The landmark of this site is a tyrosine standing on a helix of the target, YdaF protein from Weissella. The same helix carries two glutamates and an arginine, so a binder meets aromatic surface and both signs of charge within a short stretch. No binding was measured here: every structure and every verdict below was computed.

Target sequence: MGELKTRLANLTQFESERLVMRHAVETDAADMYELFHDPEVTRWIHVPVPESVAETLEYSIRRYHLADPLGKYVLIEKASGKMIGSIDIRLTEKNASAETGYVLNHDYWGAGYMTEALKAVIRVGFEQLGLHRIESYHAPANAASGRVMQRAGMTYEGRLRDYERLPNGTFVDSNVYSILKTEYDH

The starting binder was a nanobody, numbered sequentially along the chain shown: QVQLVESGGGSVQAGGSLRLSCAASGYTDGIYLRAWFRQAPGKGDERVAVIRLFSGTTNYADSVKGRFTISQDNAKNTVYLQMNSLKPEDTALYYCASFTFPSPFSFTYNWGQGTQVTVSS

The tyrosine is target Tyr59, and its helix neighbours include Glu55, Glu58 and Arg63. Beside them lies a loop running from Ile45 to Glu51, with Val47 and Pro48 as its greasy part. Further off are a strand region around Asp88, Arg90 and Glu99, and a stretch around Arg165 and Pro167.

In the starting model, CDR1 and CDR2 of the binder covered the helix and loop, with binder Phe54 against Tyr59 and binder Arg52 paired with Glu51 and Glu55. CDR3 reached across to the strands and to Pro167. This design was the first parent.

## Mutant 1: positions 32 and 52

The mutations were p.Tyr32Leu/p.Arg52Tyr. In CDR1, Tyr32 packed on target Pro48 and Tyr59. In CDR2, Arg52 formed salt bridges with target Glu51 and Glu55, and its side chain hydrogen-bonded to the backbone of Val49.

Against the target, the pair was predicted to make for a worse binder, so the parent stayed. Leu32 kept both of the old contacts, while Tyr52 was left with only Pro48. The likely cost was the lost positive charge beside two glutamates, though the two mutations were not separated.

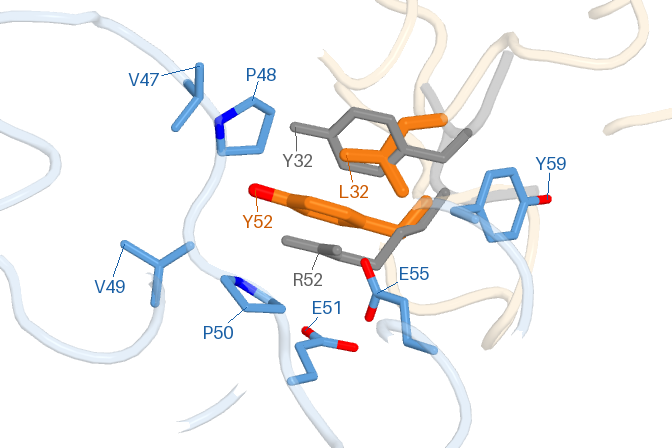
Close-up of p.Tyr32Leu/p.Arg52Tyr beside target Pro48, Glu51, Glu55 and Tyr59, with the old side chains gray, the new ones orange and the target's residues blue. Only one of the repeated predictions is pictured each time, with dashes for its possible hydrogen bonds; the text counts only contacts that most of the models share.

## Mutant 2: positions 27, 32 and 54

The mutations were p.Tyr27Trp/p.Tyr32Thr/p.Phe54Val. In CDR1, the Tyr27 side chain hydrogen-bonded to the backbone of target Arg63, and Tyr32 lay on Pro48 and Tyr59. In CDR2, Phe54 packed on target Ala54, Glu55, Glu58 and Tyr59.

By computation, the trio appeared to compromise binding severely, and the parent was kept. The model gave no placement reliable enough to read new contacts from. Two aromatic rings near Tyr59 had become small side chains, which probably left that surface poorly covered.

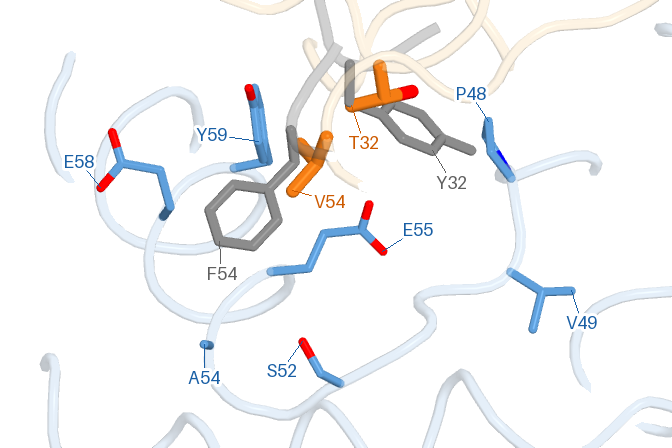
Close-up of p.Tyr32Thr and p.Phe54Val near target Pro48, Ala54, Glu55, Glu58 and Tyr59.

## Mutant 3: positions 29, 31 and 54

The mutations were p.Asp29Lys/p.Ile31Val/p.Phe54Ile. Asp29, in CDR1, used its backbone to hydrogen-bond with target Arg63; its neighbour Ile31 only grazed Tyr59. Phe54 held the helix contacts already described.

The combination was predicted to weaken binding by a wide margin, and the parent stood. Again the binder could not be placed with confidence. Isoleucine is greasy but has no aromatic ring to set against Tyr59, and lysine brought positive charge towards Arg63; either may have contributed.

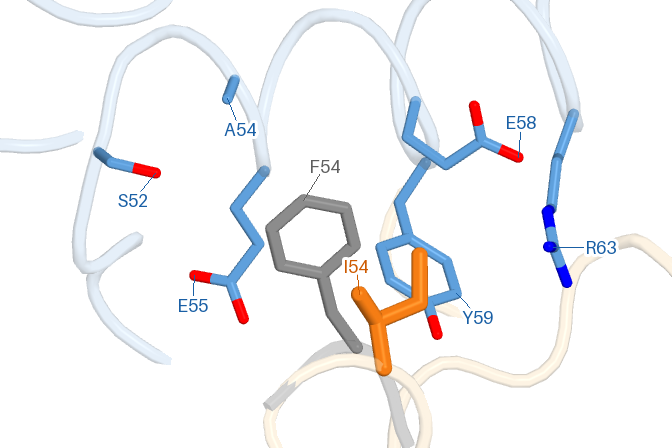
Close-up of p.Phe54Ile near target Ala54, Glu55, Glu58, Tyr59 and Arg63.

## Mutant 4: positions 30, 31 and 104

The mutations were p.Gly30Tyr/p.Ile31Tyr/p.Pro104Tyr. Gly30 and Ile31, in CDR1, made only glancing contact with the target helix. Pro104, in CDR3, packed on target Phe36, Ile45 and Val103.

Evaluated together, they gave a binder expected to bind about as strongly as the parent, which was retained. The binder settled into a shifted pose. Tyr30 packed on target Arg63 and Tyr64, while Tyr104 covered Phe36, Val47, Tyr64 and His65 and hydrogen-bonded to the last two. The new aromatic contacts perhaps did no more than pay for those given up in the shift.

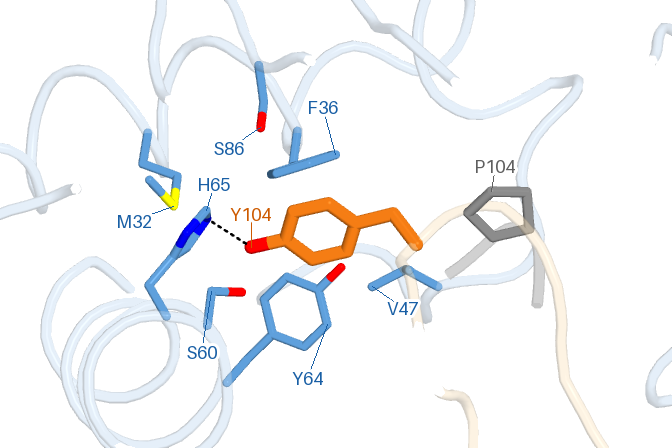
Close-up of p.Pro104Tyr near target Phe36, Val47, Tyr64 and His65, with the old binder laid onto the new pose.

## Mutant 5: positions 29 and 52

The mutations were p.Asp29Gly/p.Arg52Pro. Asp29 offered its backbone hydrogen bond to target Arg63, and Arg52 its salt bridges to Glu51 and Glu55.

Against the target, this pair was predicted to make for a far worse binder, and the parent was unchanged. No trustworthy pose emerged. Proline has no charge to offer the two glutamates, a plausible reason for much of the loss, although Gly29 came with it.

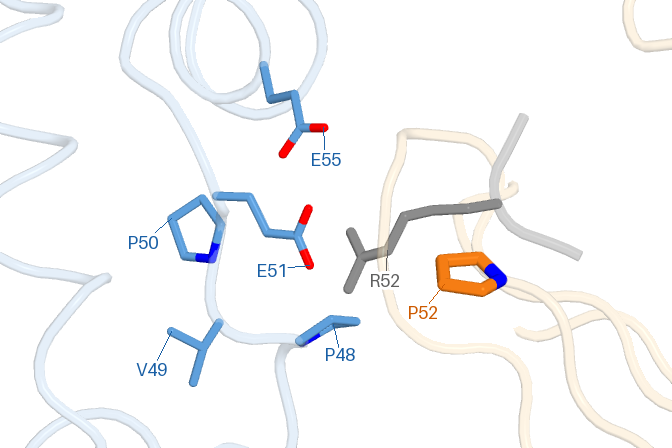
Close-up of p.Arg52Pro near target Pro48, Val49, Glu51 and Glu55.

## Mutant 6: positions 32, 52 and 99

The mutations were p.Tyr32Ala/p.Arg52Asp/p.Phe99Ile. Tyr32 covered target Pro48 and Tyr59, Arg52 paired with the glutamates, and Phe99, in CDR3, packed on Pro167.

By computation, the set appeared to compromise binding heavily, so the parent remained. The new contacts could not be modelled dependably. Aspartate at 52 would set negative charge towards target Glu51 and Glu55, probably repelling where arginine had attracted. How much the other two mutations cost is unknown.

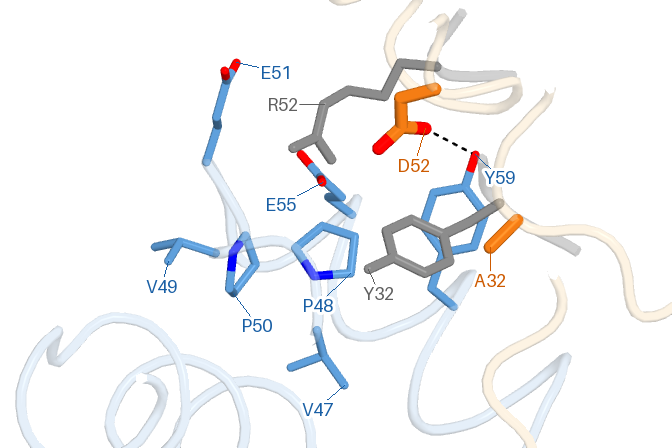
Close-up of p.Tyr32Ala and p.Arg52Asp near target Pro48, Glu51, Glu55 and Tyr59.

## Mutant 7: positions 32, 101 and 105

The mutations were p.Tyr32Leu/p.Phe101Tyr/p.Phe105Ser. Tyr32 sat on target Pro48 and Tyr59. In CDR3, Phe101 packed on Phe36 and Ser60, and Phe105 on Asp88, Gly101 and Tyr102.

The trio was predicted to have almost no effect on binding, and the parent was not replaced. Leu32 packed on target Glu55 and Tyr59, and Tyr101 moved onto Pro50, Thr56, Tyr59 and Ser60. Ser105 hydrogen-bonded to Asp88 and Arg90. Those polar contacts may have offset the loss of a large greasy ring.

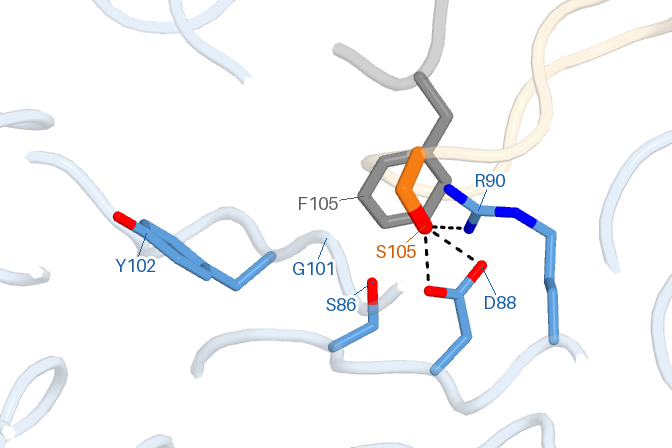
Close-up of p.Phe105Ser near target Asp88, Arg90, Gly101 and Tyr102.

## Mutant 8: positions 102 and 105

The mutations were p.Pro102Arg/p.Phe105Val, both in CDR3. Pro102 scarcely met target Ser60, while Phe105 packed on Asp88, Gly101 and Tyr102.

Evaluated as a pair, they were predicted to bind more strongly than the parent, and both were carried forward. Arg102 formed a salt bridge with target Glu99, despite lying near the like-charged Arg90. Val105 packed on Ile45 and shared a backbone-to-backbone hydrogen bond with His46. The new charge pairing probably helped, but the contribution of each mutation was not isolated.

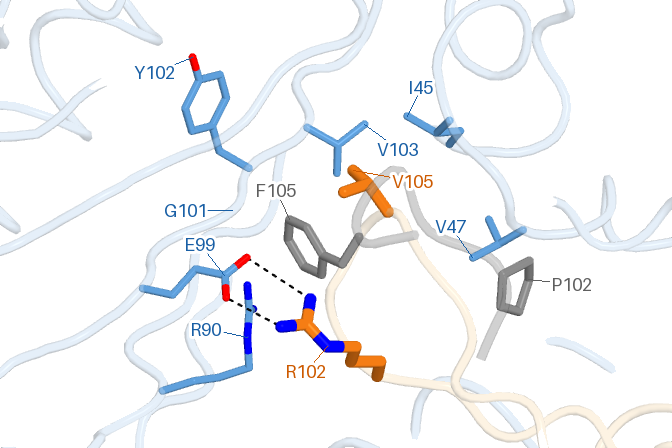
Close-up of p.Pro102Arg/p.Phe105Val near target Ile45, Arg90, Glu99, Gly101 and Tyr102.

## Mutant 9: positions 31, 54 and 99

The mutations were p.Ile31Thr/p.Phe54Tyr/p.Phe99Tyr. Ile31 still only brushed target Tyr59, Phe54 lay across Ala54, Glu55, Glu58 and Tyr59, and Phe99 packed on Pro167.

Against the target, the trio was predicted to make for a worse binder, and the new parent held. Tyr54 kept every contact of the phenylalanine, and Tyr99 even added a hydrogen bond to the backbone of His46. One possible cost was the extra hydroxyl at 54, for which no hydrogen bond was modelled; the contacts do not settle it.

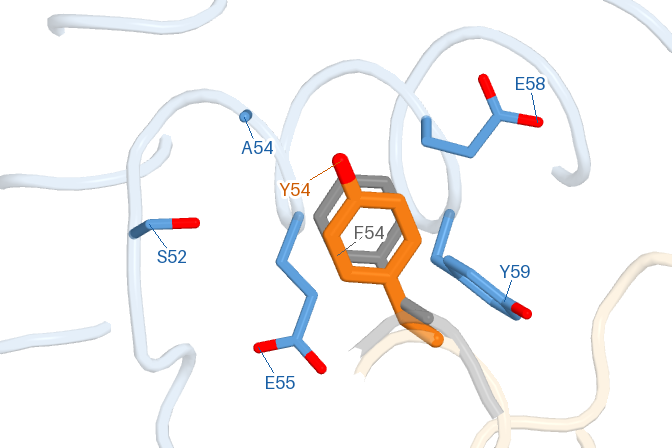
Close-up of p.Phe54Tyr near target Ala54, Glu55, Glu58 and Tyr59.

## Mutant 10: positions 52 and 107

The mutations were p.Arg52Leu/p.Phe107Trp. Arg52 still bridged to target Glu51 and Glu55. Phe107, in CDR3, packed on Val47, Pro48 and Pro167.

By computation, the pair appeared to compromise binding, and the parent stayed. Trp107 retained its greasy contacts and added His46, including a hydrogen bond to its backbone. Leu52, however, hardly met Glu55. An uncharged side chain facing the glutamates is the likelier source of the loss.

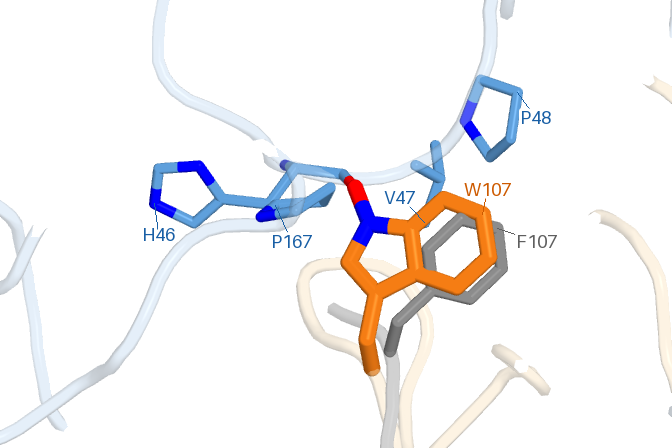
Close-up of p.Phe107Trp near target His46, Val47, Pro48 and Pro167.

## Mutant 11: positions 32 and 54

The mutations were p.Tyr32Trp/p.Phe54Leu. In this parent, Tyr32 packed on target Pro48, Glu55 and Tyr59 and hydrogen-bonded to Glu55. Phe54 kept its place over the helix.

The pair was predicted to weaken binding, and the parent was kept. Trp32 preserved the tyrosine's contacts and added Pro50. Leu54 lost Ala54 but still met Glu55, Glu58 and Tyr59. Giving up the aromatic ring at 54 may explain the drop, though the contacts changed little.

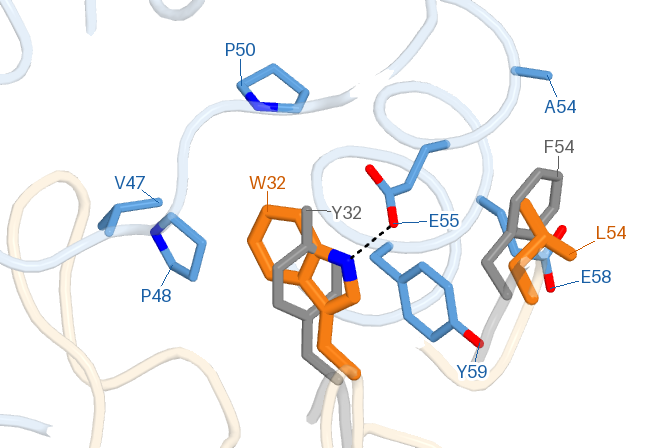
Close-up of p.Tyr32Trp/p.Phe54Leu near target Pro48, Pro50, Ala54, Glu55 and Tyr59.

## Mutant 12: positions 101 and 107

The mutations were p.Phe101Leu/p.Phe107Leu, both in CDR3. Phe101 packed on target Val47, Tyr59 and Tyr64; Phe107 packed on Val47, Pro48 and Pro167.

Evaluated together, they were predicted to bind more strongly than the parent, and both entered the new one. Leu101 exchanged Tyr59 for Ser60, Leu107 held all its old contacts, and the backbone of Arg102 gained a hydrogen bond to Tyr64. These small changes do not clearly explain the gain.

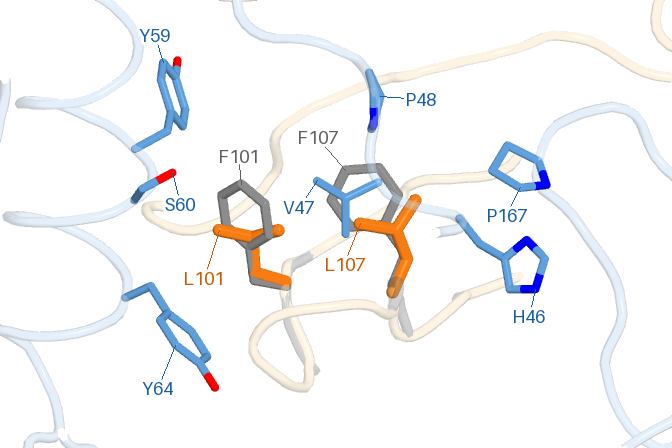
Close-up of p.Phe101Leu/p.Phe107Leu near target Val47, Pro48, Tyr59, Ser60, Tyr64 and Pro167.

## Mutant 13: positions 32, 53 and 101

The mutations were p.Tyr32Leu/p.Leu53Thr/p.Leu101Phe, the last restoring the starting residue. Tyr32 packed on target Pro48, Glu55 and Tyr59. Leu53, in CDR2, barely met Tyr59, and Leu101 lay on Val47, Ser60 and Tyr64.

Against the target, this trio was predicted to make for a better binder, and all three mutations were kept. Leu32 packed on Pro48, Tyr59 and Arg63. Thr53 hydrogen-bonded to Arg63 and, through its backbone, to Tyr59, while Phe101 regained Tyr59. Replacing an idle greasy residue with a polar one beside Arg63 probably helped, but the mutations were not tested apart.

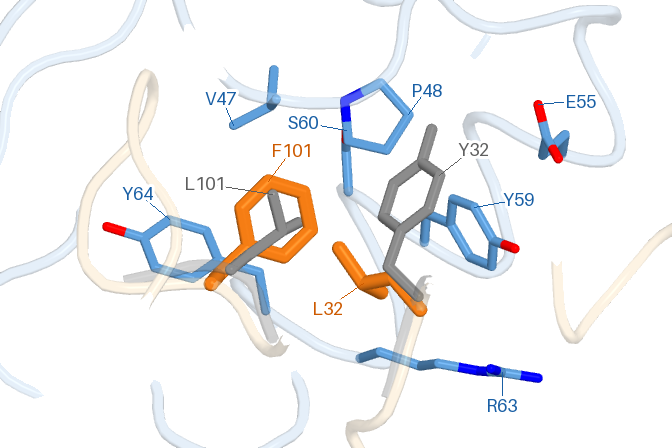
Close-up of p.Tyr32Leu and p.Leu101Phe near target Val47, Pro48, Tyr59, Ser60, Arg63 and Tyr64.

## Mutant 14: positions 30, 34 and 100

The mutations were p.Gly30Arg/p.Arg34Met/p.Thr100Ser. Gly30 only skimmed target Arg63. Arg34, in CDR1, and Thr100, in CDR3, had no steady contact with the target.

By computation, the set appeared to boost binding, and it became the parent. Arg30 packed on target Ala67, while Met34 and Ser100 still touched nothing steadily. The longer side chain at 30 may have added useful surface, but the contacts explain the gain only in part.

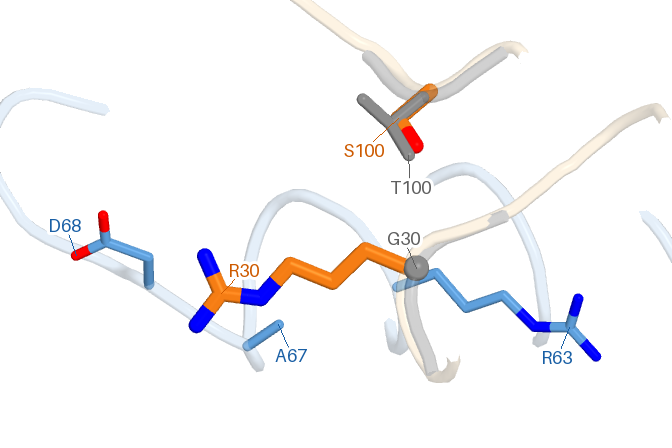
Close-up of p.Gly30Arg and p.Thr100Ser near target Arg63, Ala67 and Asp68.

## Mutant 15: positions 32 and 33

The mutations were p.Leu32Asp/p.Leu33Glu, neighbours in CDR1. Leu32 packed on target Pro48, Tyr59 and Arg63, and Leu33 on Pro48.

The pair was predicted to weaken binding drastically, and the parent stayed. No dependable pose was found. Two acidic side chains had replaced greasy ones facing a proline and a tyrosine, so the lost hydrophobic contact was a likely cause.

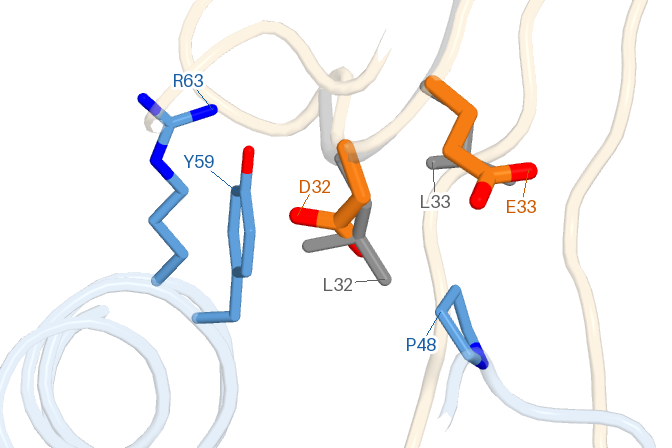
Close-up of p.Leu32Asp/p.Leu33Glu near target Pro48, Tyr59 and Arg63.

## Mutant 16: positions 33 and 104

The mutations were p.Leu33Arg/p.Pro104Leu. Leu33 packed on target Pro48. Pro104 now lay on Ser86, Ile87, Asp88 and Gly101.

Evaluated as a pair, they were predicted to bind far more weakly than the parent, which was retained. Arg33 still packed on Pro48, and Leu104 kept most of its strand contacts while adding Tyr64. Charge in a greasy spot at 33 may have hurt, but the surviving contacts do not account for so large a fall.

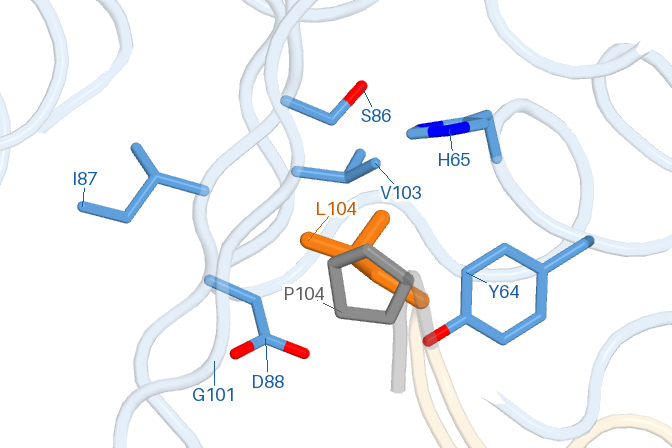
Close-up of p.Pro104Leu near target Tyr64, Ser86, Ile87, Asp88 and Gly101.

## Mutant 17: positions 53, 99 and 106

The mutations were p.Thr53Arg/p.Phe99Met/p.Ser106Asp. Thr53 hydrogen-bonded to target Tyr59 and Arg63, Phe99 packed on Pro167, and Ser106, in CDR3, just reached Val47 and Glu164.

Against the target, the trio was predicted to make for a worse binder, and the parent was left as it was. Arg53 ended near Arg63 and Asp106 near Glu164, while Met99 had little hold on Pro167. Two pairings of like charge were the probable burden.

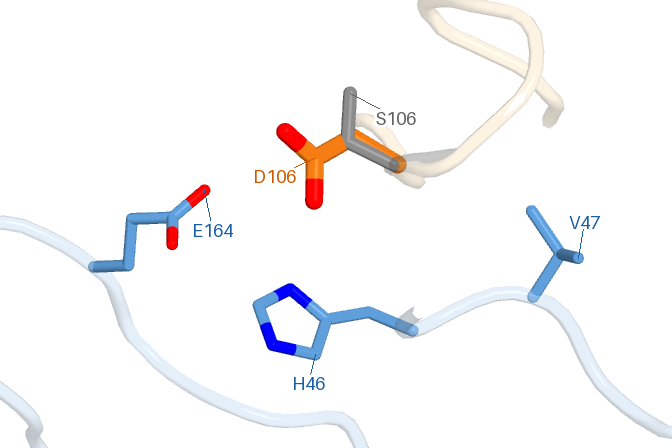
Close-up of p.Ser106Asp near target His46, Val47 and Glu164.

## The final design

The best design was therefore the parent that came out of mutant 14, predicted to bind far better than the starting nanobody: QVQLVESGGGSVQAGGSLRLSCAASGYTDRILLMAWFRQAPGKGDERVAVIRTFSGTTNYADSVKGRFTISQDNAKNTVYLQMNSLKPEDTALYYCASFSFRSPVSLTYNWGQGTQVTVSS

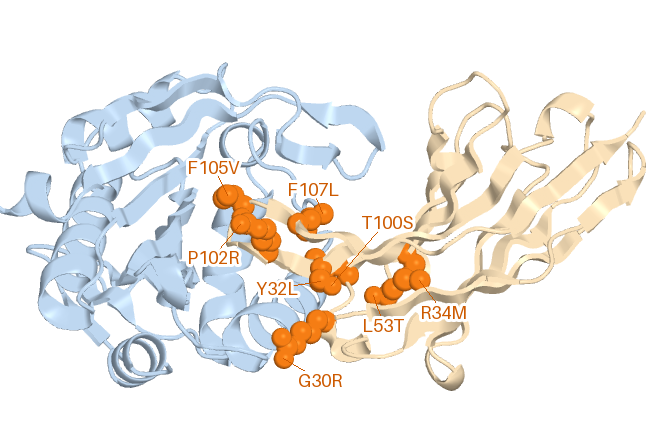
The whole final complex, with the target pale blue, the binder pale orange, and the side chains that differ from the start shown as orange spheres.

## What this target wants from a binder

The predictions favored an arginine at binder position 52, facing target Glu51 and Glu55. Tyrosine, proline, aspartate and leucine there all came in weaker mutants, always with company. They also favored phenylalanine at 54 against Tyr59: valine, isoleucine, leucine and tyrosine each appeared only in losing sets.

Position 32 was more forgiving. Tyrosine and leucine both served, whereas the sets carrying threonine, alanine or aspartate fell far behind. Position 33 seemed to need a greasy residue against Pro48, since both charged replacements coincided with large losses. Phenylalanine at 99, over Pro167, was never improved upon.

At 53, a small polar threonine suited the surroundings of Arg63 better than arginine did. Across the strands, arginine at 102 could pair with Glu99, with valine at 105 beside it. Leucine at 107 and either phenylalanine or leucine at 101 suited the greasy surface around Val47. Position 104 tolerated tyrosine in a shifted pose, but proline remained the safer choice.

What to avoid follows from charge and polarity: acids facing Glu51, Glu55 or Glu164, extra positive charge beside Arg63 at position 53, and charged groups against Pro48. Because every mutant combined mutations, these remain leanings, and single changes at 52, 54 and 102 would test them best.